# A nanobody against a Myxococcota DUF2914 protein, side chain by side chain

The target is a DUF2914 domain-containing protein from Myxococcota: MKSTRWIVMGLCLALSSTAFAEAAKGDVAAEVKAGTGVEKRAVVGEGTTFPAGTTVWVWSRVKGAEGSVKHVWKRDGNPVWTATLRVGSRLWSTQSRRTIPKAGAWEVDVQTADGASIGTIAFTVQ

The starting binder is a nanobody (VHH): QVQLQESGGGLVQAGGSLRLSCAASGSDLSFGLMGWYRQAPGKQREFVAISDGEATLYAGSVKGRFTISRDNAKNTVYLQMNSLEPEDTAVYYCNVLIDYTEYWGQGTQVTVSA

Backbone model:
């Protein structure tokens, strides 16, 4: 099933505290969350709307992959930064962060090393 | 130094159940990545189940039949094995990853008779 965040639900403004994407490659997937920190492999201050100037943390739990994944940070649909992150086991949590000084619409796409998207999170900075 | 002690293996008839335990000493497993692997005679060691304390992942061949769980107060991880089949016969190994260091148990034999 494919859905865009504004088409499927009418009220699905991508504002849920947890976002999932269906894996394109069978059993490889990531659970992705955004927040204001990460402690003990869990997101803290979880949300999808943050004030300008916030350091936003994007956390992902990766299943079924090893080696590395990428967090591709997109502002208003445009990739602006890619973090390459170690995946040390078949079940692995990792994160990236960025301080965001201005309002905008953000998405972080979690990709395998070969570029396949395995999960995403959308958030806004206001 | 982390040390792992498995128990609960044995001989069981097909369709039966066993519960494996892996008690750890030397570190707090609350934040550990804990799992089970198995090795049948003449085969390479294969993944069975893994948990980070919140999420789990299972090999396809055991999903729905096996359940990994943990008791952090006892520093122990469990593998509940239901609906056992002869192809589940193997030495089962506990595995723990803490602070980027991987530890293995000595293994416990599970034998499932037809």
């Amino acid at each position: 099933m494919k859905s865009t965040r504004w088409i499927v639900m009418g009220l699905c403004l991508a504002l849920s505290s947890t976002a999932f994407a269906e894996a394109a490659k069978g059993d490889v997937a990531a659970e992705v969350k955004a927040g204001t920190g990460v402690e003990k492999r869990a997101v803290v201050g979880e949300g999808t709307t943050f004030p300008a100037g916030t350091t936003v943390w994007v956390w992902s739990r990766v299943k079924g992959a090893e080696g590395s994944v990428k967090h591709v940070w997109k502002r208003d649909g445009n990739p602006v930064w890619t973090a390459t992150l170690r995946v040390g086991s078949r079940l692995w949590s990792t994160q990236s962060r960025r301080t965001i000084p201005k309002a905008g619409a953000w998405e972080v796409d979690v990709q395998t090393a070969d570029g396949a998207s395995i999960g995403t999170i959308a958030f806004t900075v206001q | 130094q982390v040390q792992l002690q498995e128990s609960g293996g044995g001989l069981v008839q097909a369709g039966g159940s066993l519960r494996l335990s892996c008690a750890a000493s030397g570190s707090d497993l609350s934040f550990g990545l804990m799992g089970w692997y198995r090795q049948a005679p003449g085969k390479q060691r294969e993944f069975v189940a893994i948990s980070d304390g919140e999420a789990t992942l299972y090999a396809g061949s055991v999903k729905g039949r096996f359940t990994i769980s943990r008791d952090n107060a006892k520093n122990t991880v469990y593998l509940q094995m239901n609906s056992l089949e002869p192809e589940d016969t193997a030495v089962y190994y506990c595995n723990v990853l803490i602070d980027y260091t991987e530890y293995w148990g000595q293994g416990t034999q599970v034998t499932v008779s037809a």

The site on the target spans strand residues Lys40, Arg61, Lys63, Arg86, Leu91, Trp92 and Ser93, and loop residues Arg41, Gly88, Ser89 and Arg90. Numbering runs sequentially along each chain, without an antibody scheme.

All structures here are modeled, and every verdict on binding is a prediction drawn from them, with nothing measured. Each variant mutates the template, the best nanobody so far, and is compared with it.

## The binding loops around target Leu91 and Trp92

What happens with Phe31Asp, Leu33Ile, Asp52Tyr and Tyr100Trp together? The variant ranks far lower. In the template, Phe31 lies against target Lys40, Leu33 against target Leu91 and Trp92, and Tyr100 against target Arg86 and Trp92. Binder Asp52 forms a salt bridge with target Arg61, which tyrosine cannot replace. That may contribute, but the model cannot place the variant reliably.

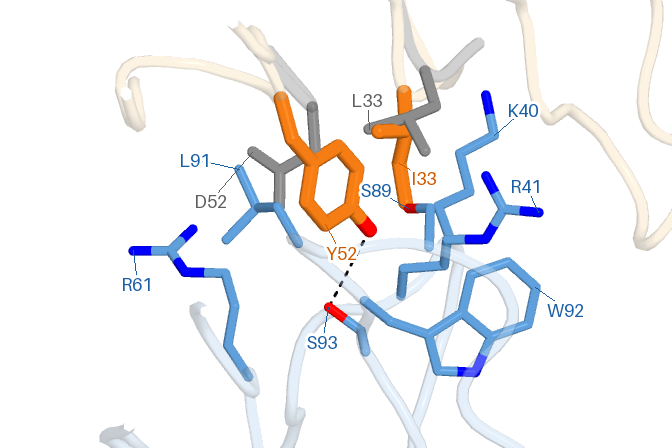
Asp52Tyr and Leu33Ile near target Arg61, Leu91 and Trp92, with old side chains gray, new ones orange and target residues blue. Each close-up shows one of several predicted models, with close polar atoms joined by dashes; the text goes by what most predictions agree on, which may be fewer bonds.

How do Asp52Met and Leu97Tyr fare? They are predicted to bind much more weakly. Methionine removes the charge facing target Arg61, while tyrosine adds a bulky ring where Leu97 meets target Trp92. Either could hurt, and no dependable pose emerges to tell them apart.

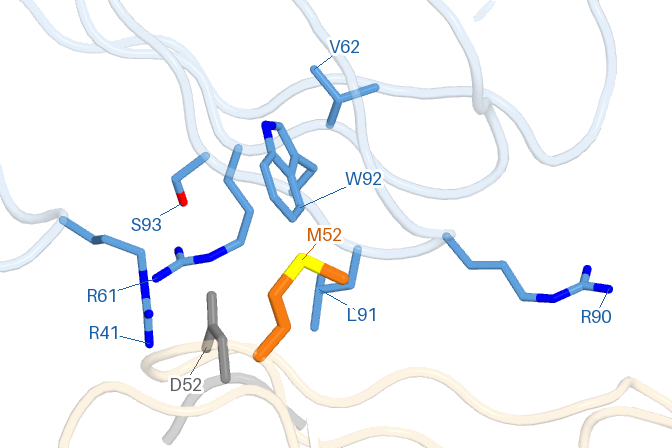
Asp52Met, laid onto the template's pose, near target Arg41, Arg61 and Leu91.

What about Ser51Arg with Tyr100His? The calculation strongly disfavors the pair. Binder Ser51 only grazes target Leu91, but arginine brings positive charge toward an already basic site. Histidine offers target Arg86 and Trp92 a smaller ring. With the pose uncertain, both explanations are tentative.

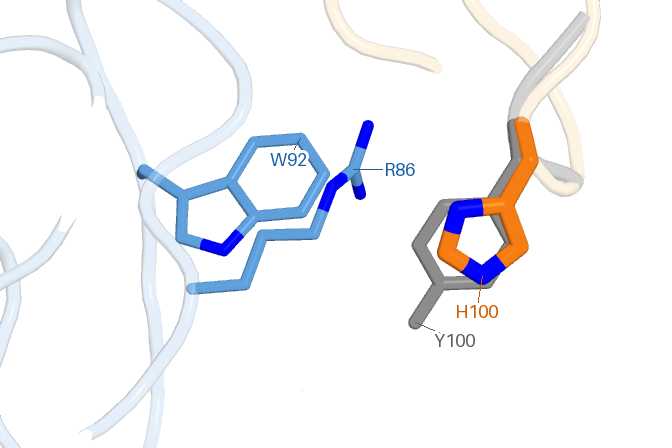
Tyr100His, laid onto the template's pose, beside target Arg86 and Trp92.

Where do Gly32Ala, Glu54Val, Leu57Gly and Tyr100Gln land? They rank far below the template, again without a trustworthy pose. Binder Gly32 and Glu54 make only glancing contacts, so the loss of Leu57's side chain from target Arg90, or of Tyr100's ring, may matter more.

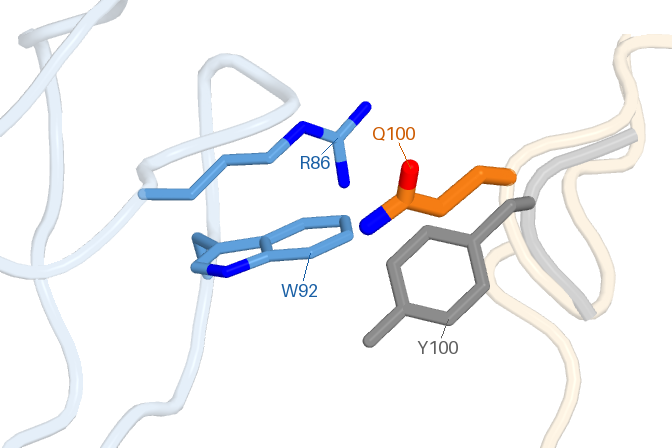
Tyr100Gln, laid onto the template's pose, beside target Arg86 and Trp92.

## CDR2 and CDR3 at the hydrophobic patch

What do Ile50Gly and Tyr100Glu do? The combination is computed to be unfavorable. Binder Ile50 rests on target Leu91, which glycine hardly reaches, and Glu100 finds no lasting partner. Binder Leu33 and Asp52 also lose their hold on Leu91, although Leu33 picks up target Arg41. Uncovering the target's leucine is a plausible cost.

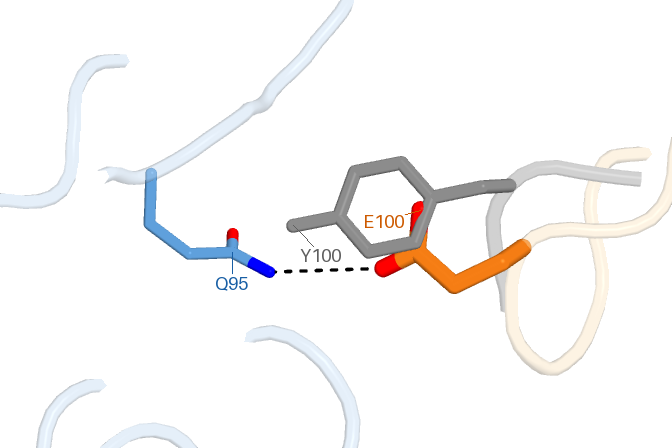
Tyr100Glu near target Gln95, with the old binder laid onto the new pose.

How does the model treat Ala55Arg with Leu97Pro? It finds this variant much less likely to bind. Binder Ala55 tucks against target Arg61 and Leu91, where an arginine could bring crowding and repulsion. Proline may distort the binder's backbone beside target Trp92. The variant's placement is too uncertain to check either idea.

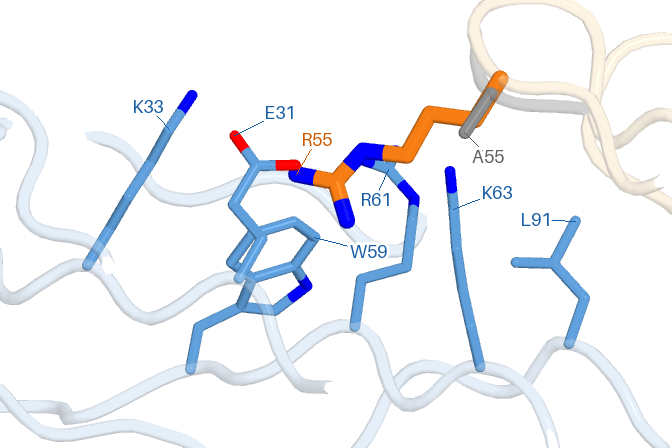
Ala55Arg, laid onto the template's pose, near target Trp59, Arg61, Lys63 and Leu91.

## From target Arg41 across to Arg90

What comes of Leu33Tyr and Leu57Val? The variant is predicted to bind more tightly and becomes the template. Tyr33 keeps leucine's contacts with target Leu91 and Trp92, reaches target Arg41, and hydrogen-bonds to the backbone of target Ser93. Val57 touches target Lys63 and Leu91 as well as Arg90, though binder Thr56 loses its backbone hydrogen bond to Lys63. Broader packing and the new polar anchor probably help, but neither mutation is tested alone.

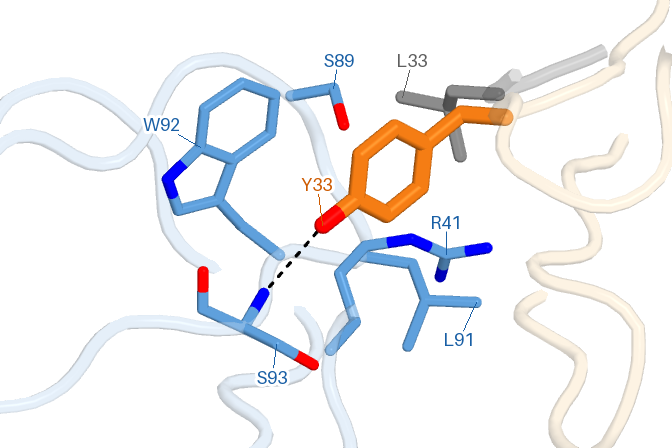
Leu33Tyr among target Arg41, Leu91, Trp92 and Ser93.

What is the effect of Gly32Ala and Leu97Ile? The calculation favors them, and both carry forward. In the template, Leu97 now only skims target Gly88 and Trp92, whereas Ile97 settles against the tryptophan. Ala32, like glycine, just brushes target Arg41. A closer fit from isoleucine's different branching is a reasonable guess, though alanine could also stiffen CDR1.

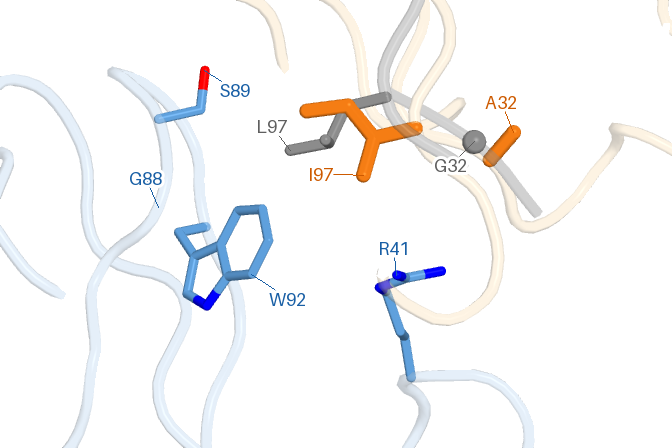
Leu97Ile and Gly32Ala near target Arg41, Gly88 and Trp92.

## The basic rim of the site

Do Glu54Val and Val57Ala change the picture? The ranking is about the same, and the template stays. Binder Glu54, which by now forms a salt bridge with target Arg61, gives way to a valine leaning on that residue. Ala57 loses most of valine's packing, while binder Thr56 regains its backbone hydrogen bond to target Lys63. Gains and losses may cancel.

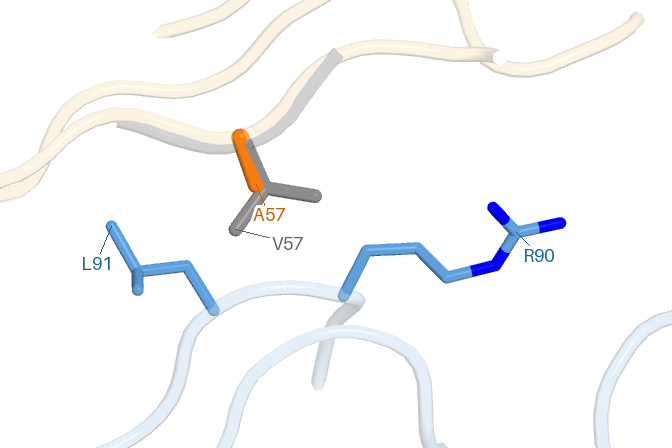
Val57Ala near target Arg90 and Leu91, with the old binder laid onto the new pose.

And Glu54Leu with Asp99Ala? Predicted binding is essentially unchanged, so neither is kept. Leu54 trades the salt bridge with target Arg61 for a faint contact, and Ala99 gives up a marginal touch on target Arg41. The bridge from position 54 appears dispensable.

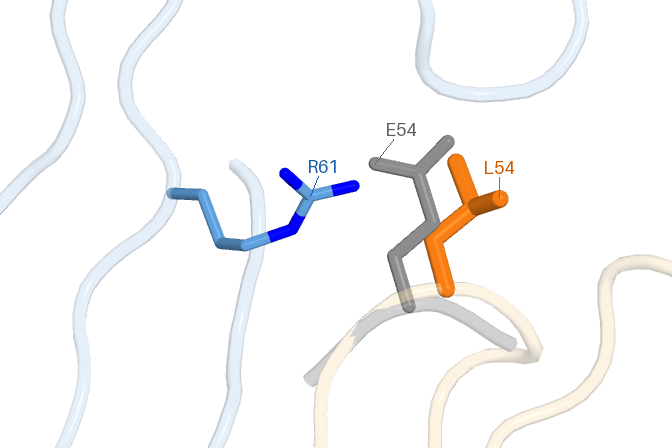
Glu54Leu beside target Arg61.

How do Phe31Val, Tyr33Arg, Ser51Asp and Ala55Asp compare? They are computed to be highly unfavorable. Val31 loses contact with target Lys40. Arg33 drops the bond to target Ser93 and puts its positive charge close to target Arg41, a likely penalty. Asp51 stays peripheral. Asp55 gains a salt bridge with target Lys63 but leaves target Arg61 and Leu91, and binder Glu54's bridge also disappears.

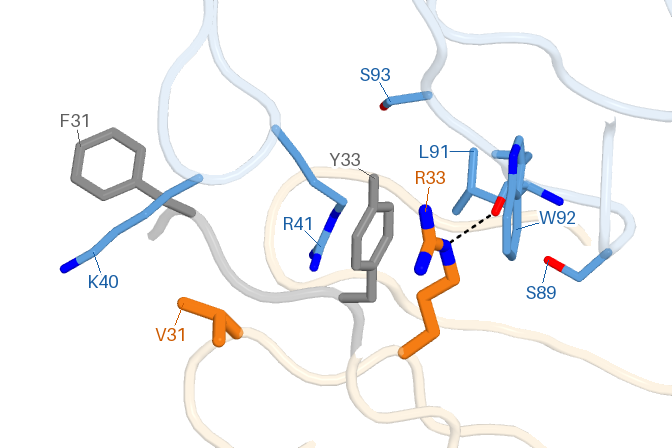
Tyr33Arg and Phe31Val near target Lys40, Arg41, Leu91 and Trp92.

What follows from Phe31Asp, Glu54Val, Ile98Leu and Tyr100Gln? The variant ranks higher, and all four join the template. Asp31 preserves the contact with target Lys40 and the backbone hydrogen bond to target Arg41. Its negative charge may suit those neighbors, although no salt bridge appears. Val54 rests against target Arg61, and position 98 stays off the interface. Tyr100 has no stable contact left to lose, and Gln100 merely grazes target Arg86. The contacts do not clearly explain the gain. Three of these mutations also occur in much lower-ranked variants above, a warning against judging a mutation by its companions.

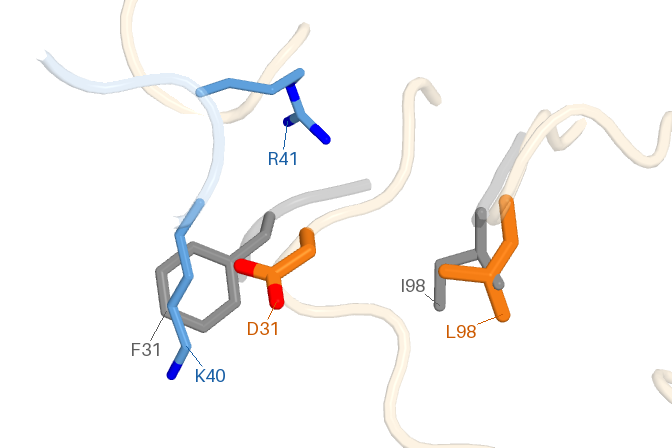
Phe31Asp and Ile98Leu, shown with target Lys40 and Arg41.

## CDR2 against target Arg61 and Leu91

What do Ile50Phe, Ser51Ile, Ala55Val and Val57Leu bring? Much weaker binding is predicted. Phe50 exchanges target Arg90 for Ser89, and Leu57 loses target Lys63 and Leu91. Ile51 and Val55 add no partners. Binder Asp31, Asp52 and Val54 also lose contacts, with target Lys40, Arg41 and Arg61 respectively. Every new side chain is larger, so the combined bulk may keep the binder from seating closely.

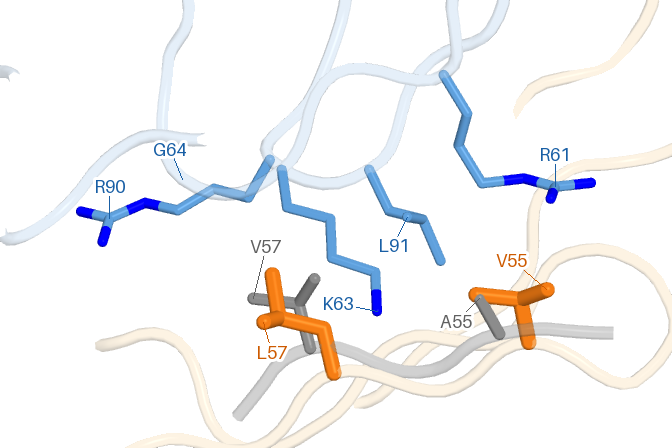
Val57Leu and Ala55Val near target Arg61, Lys63, Arg90 and Leu91.

How about Tyr33Asn, Ser51Val, Asp52Glu and Val57Ile? By the model, this variant is less likely to bind. The pose shifts, and Glu52 forms salt bridges with target Arg41 and Arg61, plus hydrogen bonds to target Ser93. Asn33 bonds to target Ser89 and the Leu91 backbone, but lacks tyrosine's packing against Arg41 and Leu91. Positions 51 and 57 keep their partners, while binder Val54 leaves target Arg61. The new polar contacts may not repay the lost packing and the cost of shedding water.

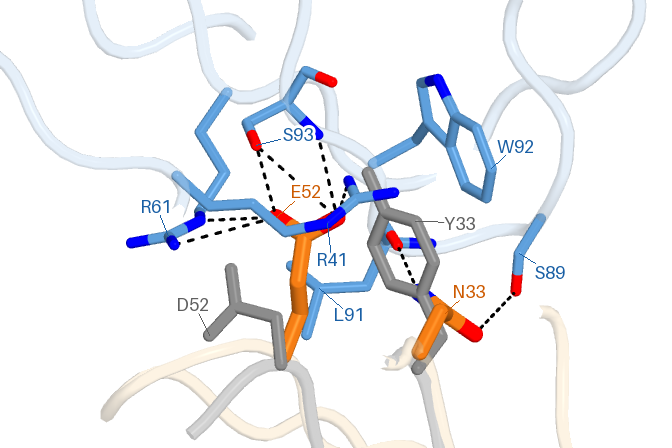
Asp52Glu and Tyr33Asn near target Arg41, Arg61, Ser89 and Ser93, with the old binder laid onto the new pose.

## CDR1 and CDR3 along the flanks

Where do Asp31Tyr and Ile97Gly leave the design? It is disfavored by the calculation. Tyr31 retains the contacts with target Lys40 and Arg41, but Gly97 has no side chain to cover target Trp92. Binder Asp52 also loses its backbone bond to Arg41, and binder Ala55 its contact with target Arg61. Exposing the tryptophan probably costs something, as might removing the charge at position 31.

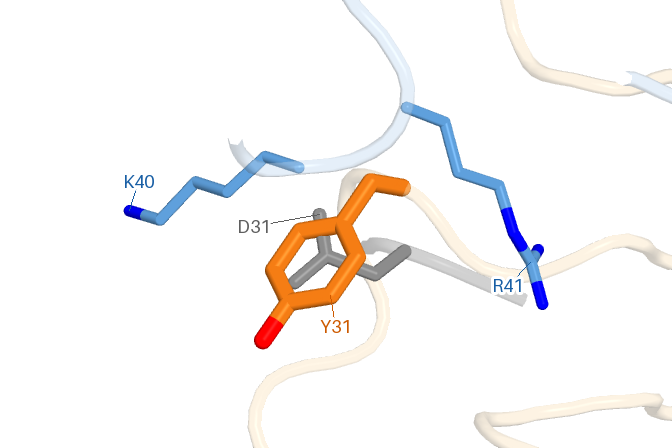
Asp31Tyr beside target Lys40 and Arg41.

What happens with Leu29Phe and Asp99Asn? The variant ranks about level with the template and is not adopted. Neither position holds a steady contact with the target before or after, which fits the outcome.

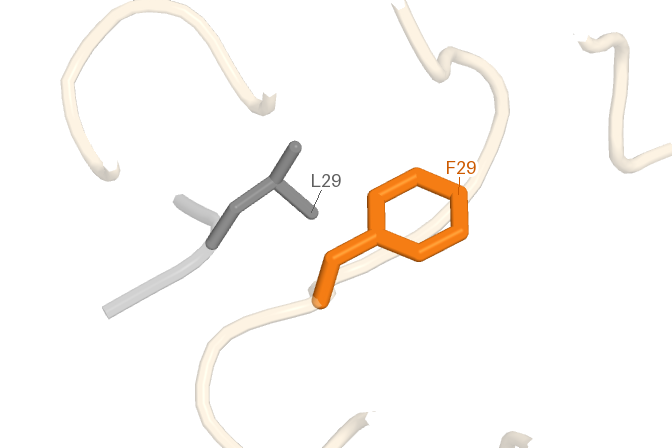
Leu29Phe, with no target residue close enough to be drawn.

## The whole interface

The best design carries Phe31Asp, Gly32Ala, Leu33Tyr, Glu54Val, Leu57Val, Leu97Ile, Ile98Leu and Tyr100Gln. It ranks far above the start, and its interface is modeled with confidence.

Its sequence is: QVQLQESGGGLVQAGGSLRLSCAASGSDLSDAYMGWYRQAPGKQREFVAISDGVATVYAGSVKGRFTISRDNAKNTVYLQMNSLEPEDTAVYYCNVILDQTEYWGQGTQVTVSA

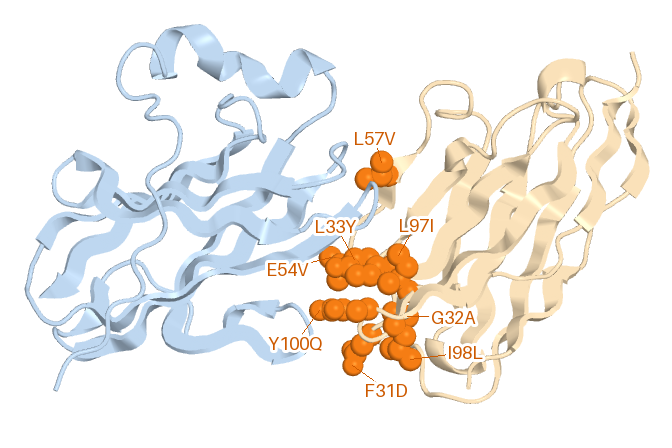
The final complex, with the target pale blue, the binder pale orange and side chains that differ from the start as orange spheres.

The predictions favor a binder that closely covers target Leu91 and Trp92 while accommodating the positive charges around them. Binder Tyr33 spans both residues and bonds to the target's Ser93 backbone. Medium-sized aliphatic side chains complete the cover: Ile97 on target Trp92, and Ile50 and Val57 on target Leu91 and Arg90, with framework Phe47 also against Arg90.

At the basic rim, the favored design keeps Asp52 paired with target Arg61, flanked by the binder's compact Val54 and Ala55, and places Asp31 beside target Lys40 and Arg41. Binder positions 29, 54 and 99 look tolerant of change.

Because the mutations come in groups, the cautions are inferences too. The predictions lean against adding arginine near this basic site, replacing Asp52, enlarging several CDR2 side chains at once, or cutting binder positions 50, 57 or 97 down to glycine.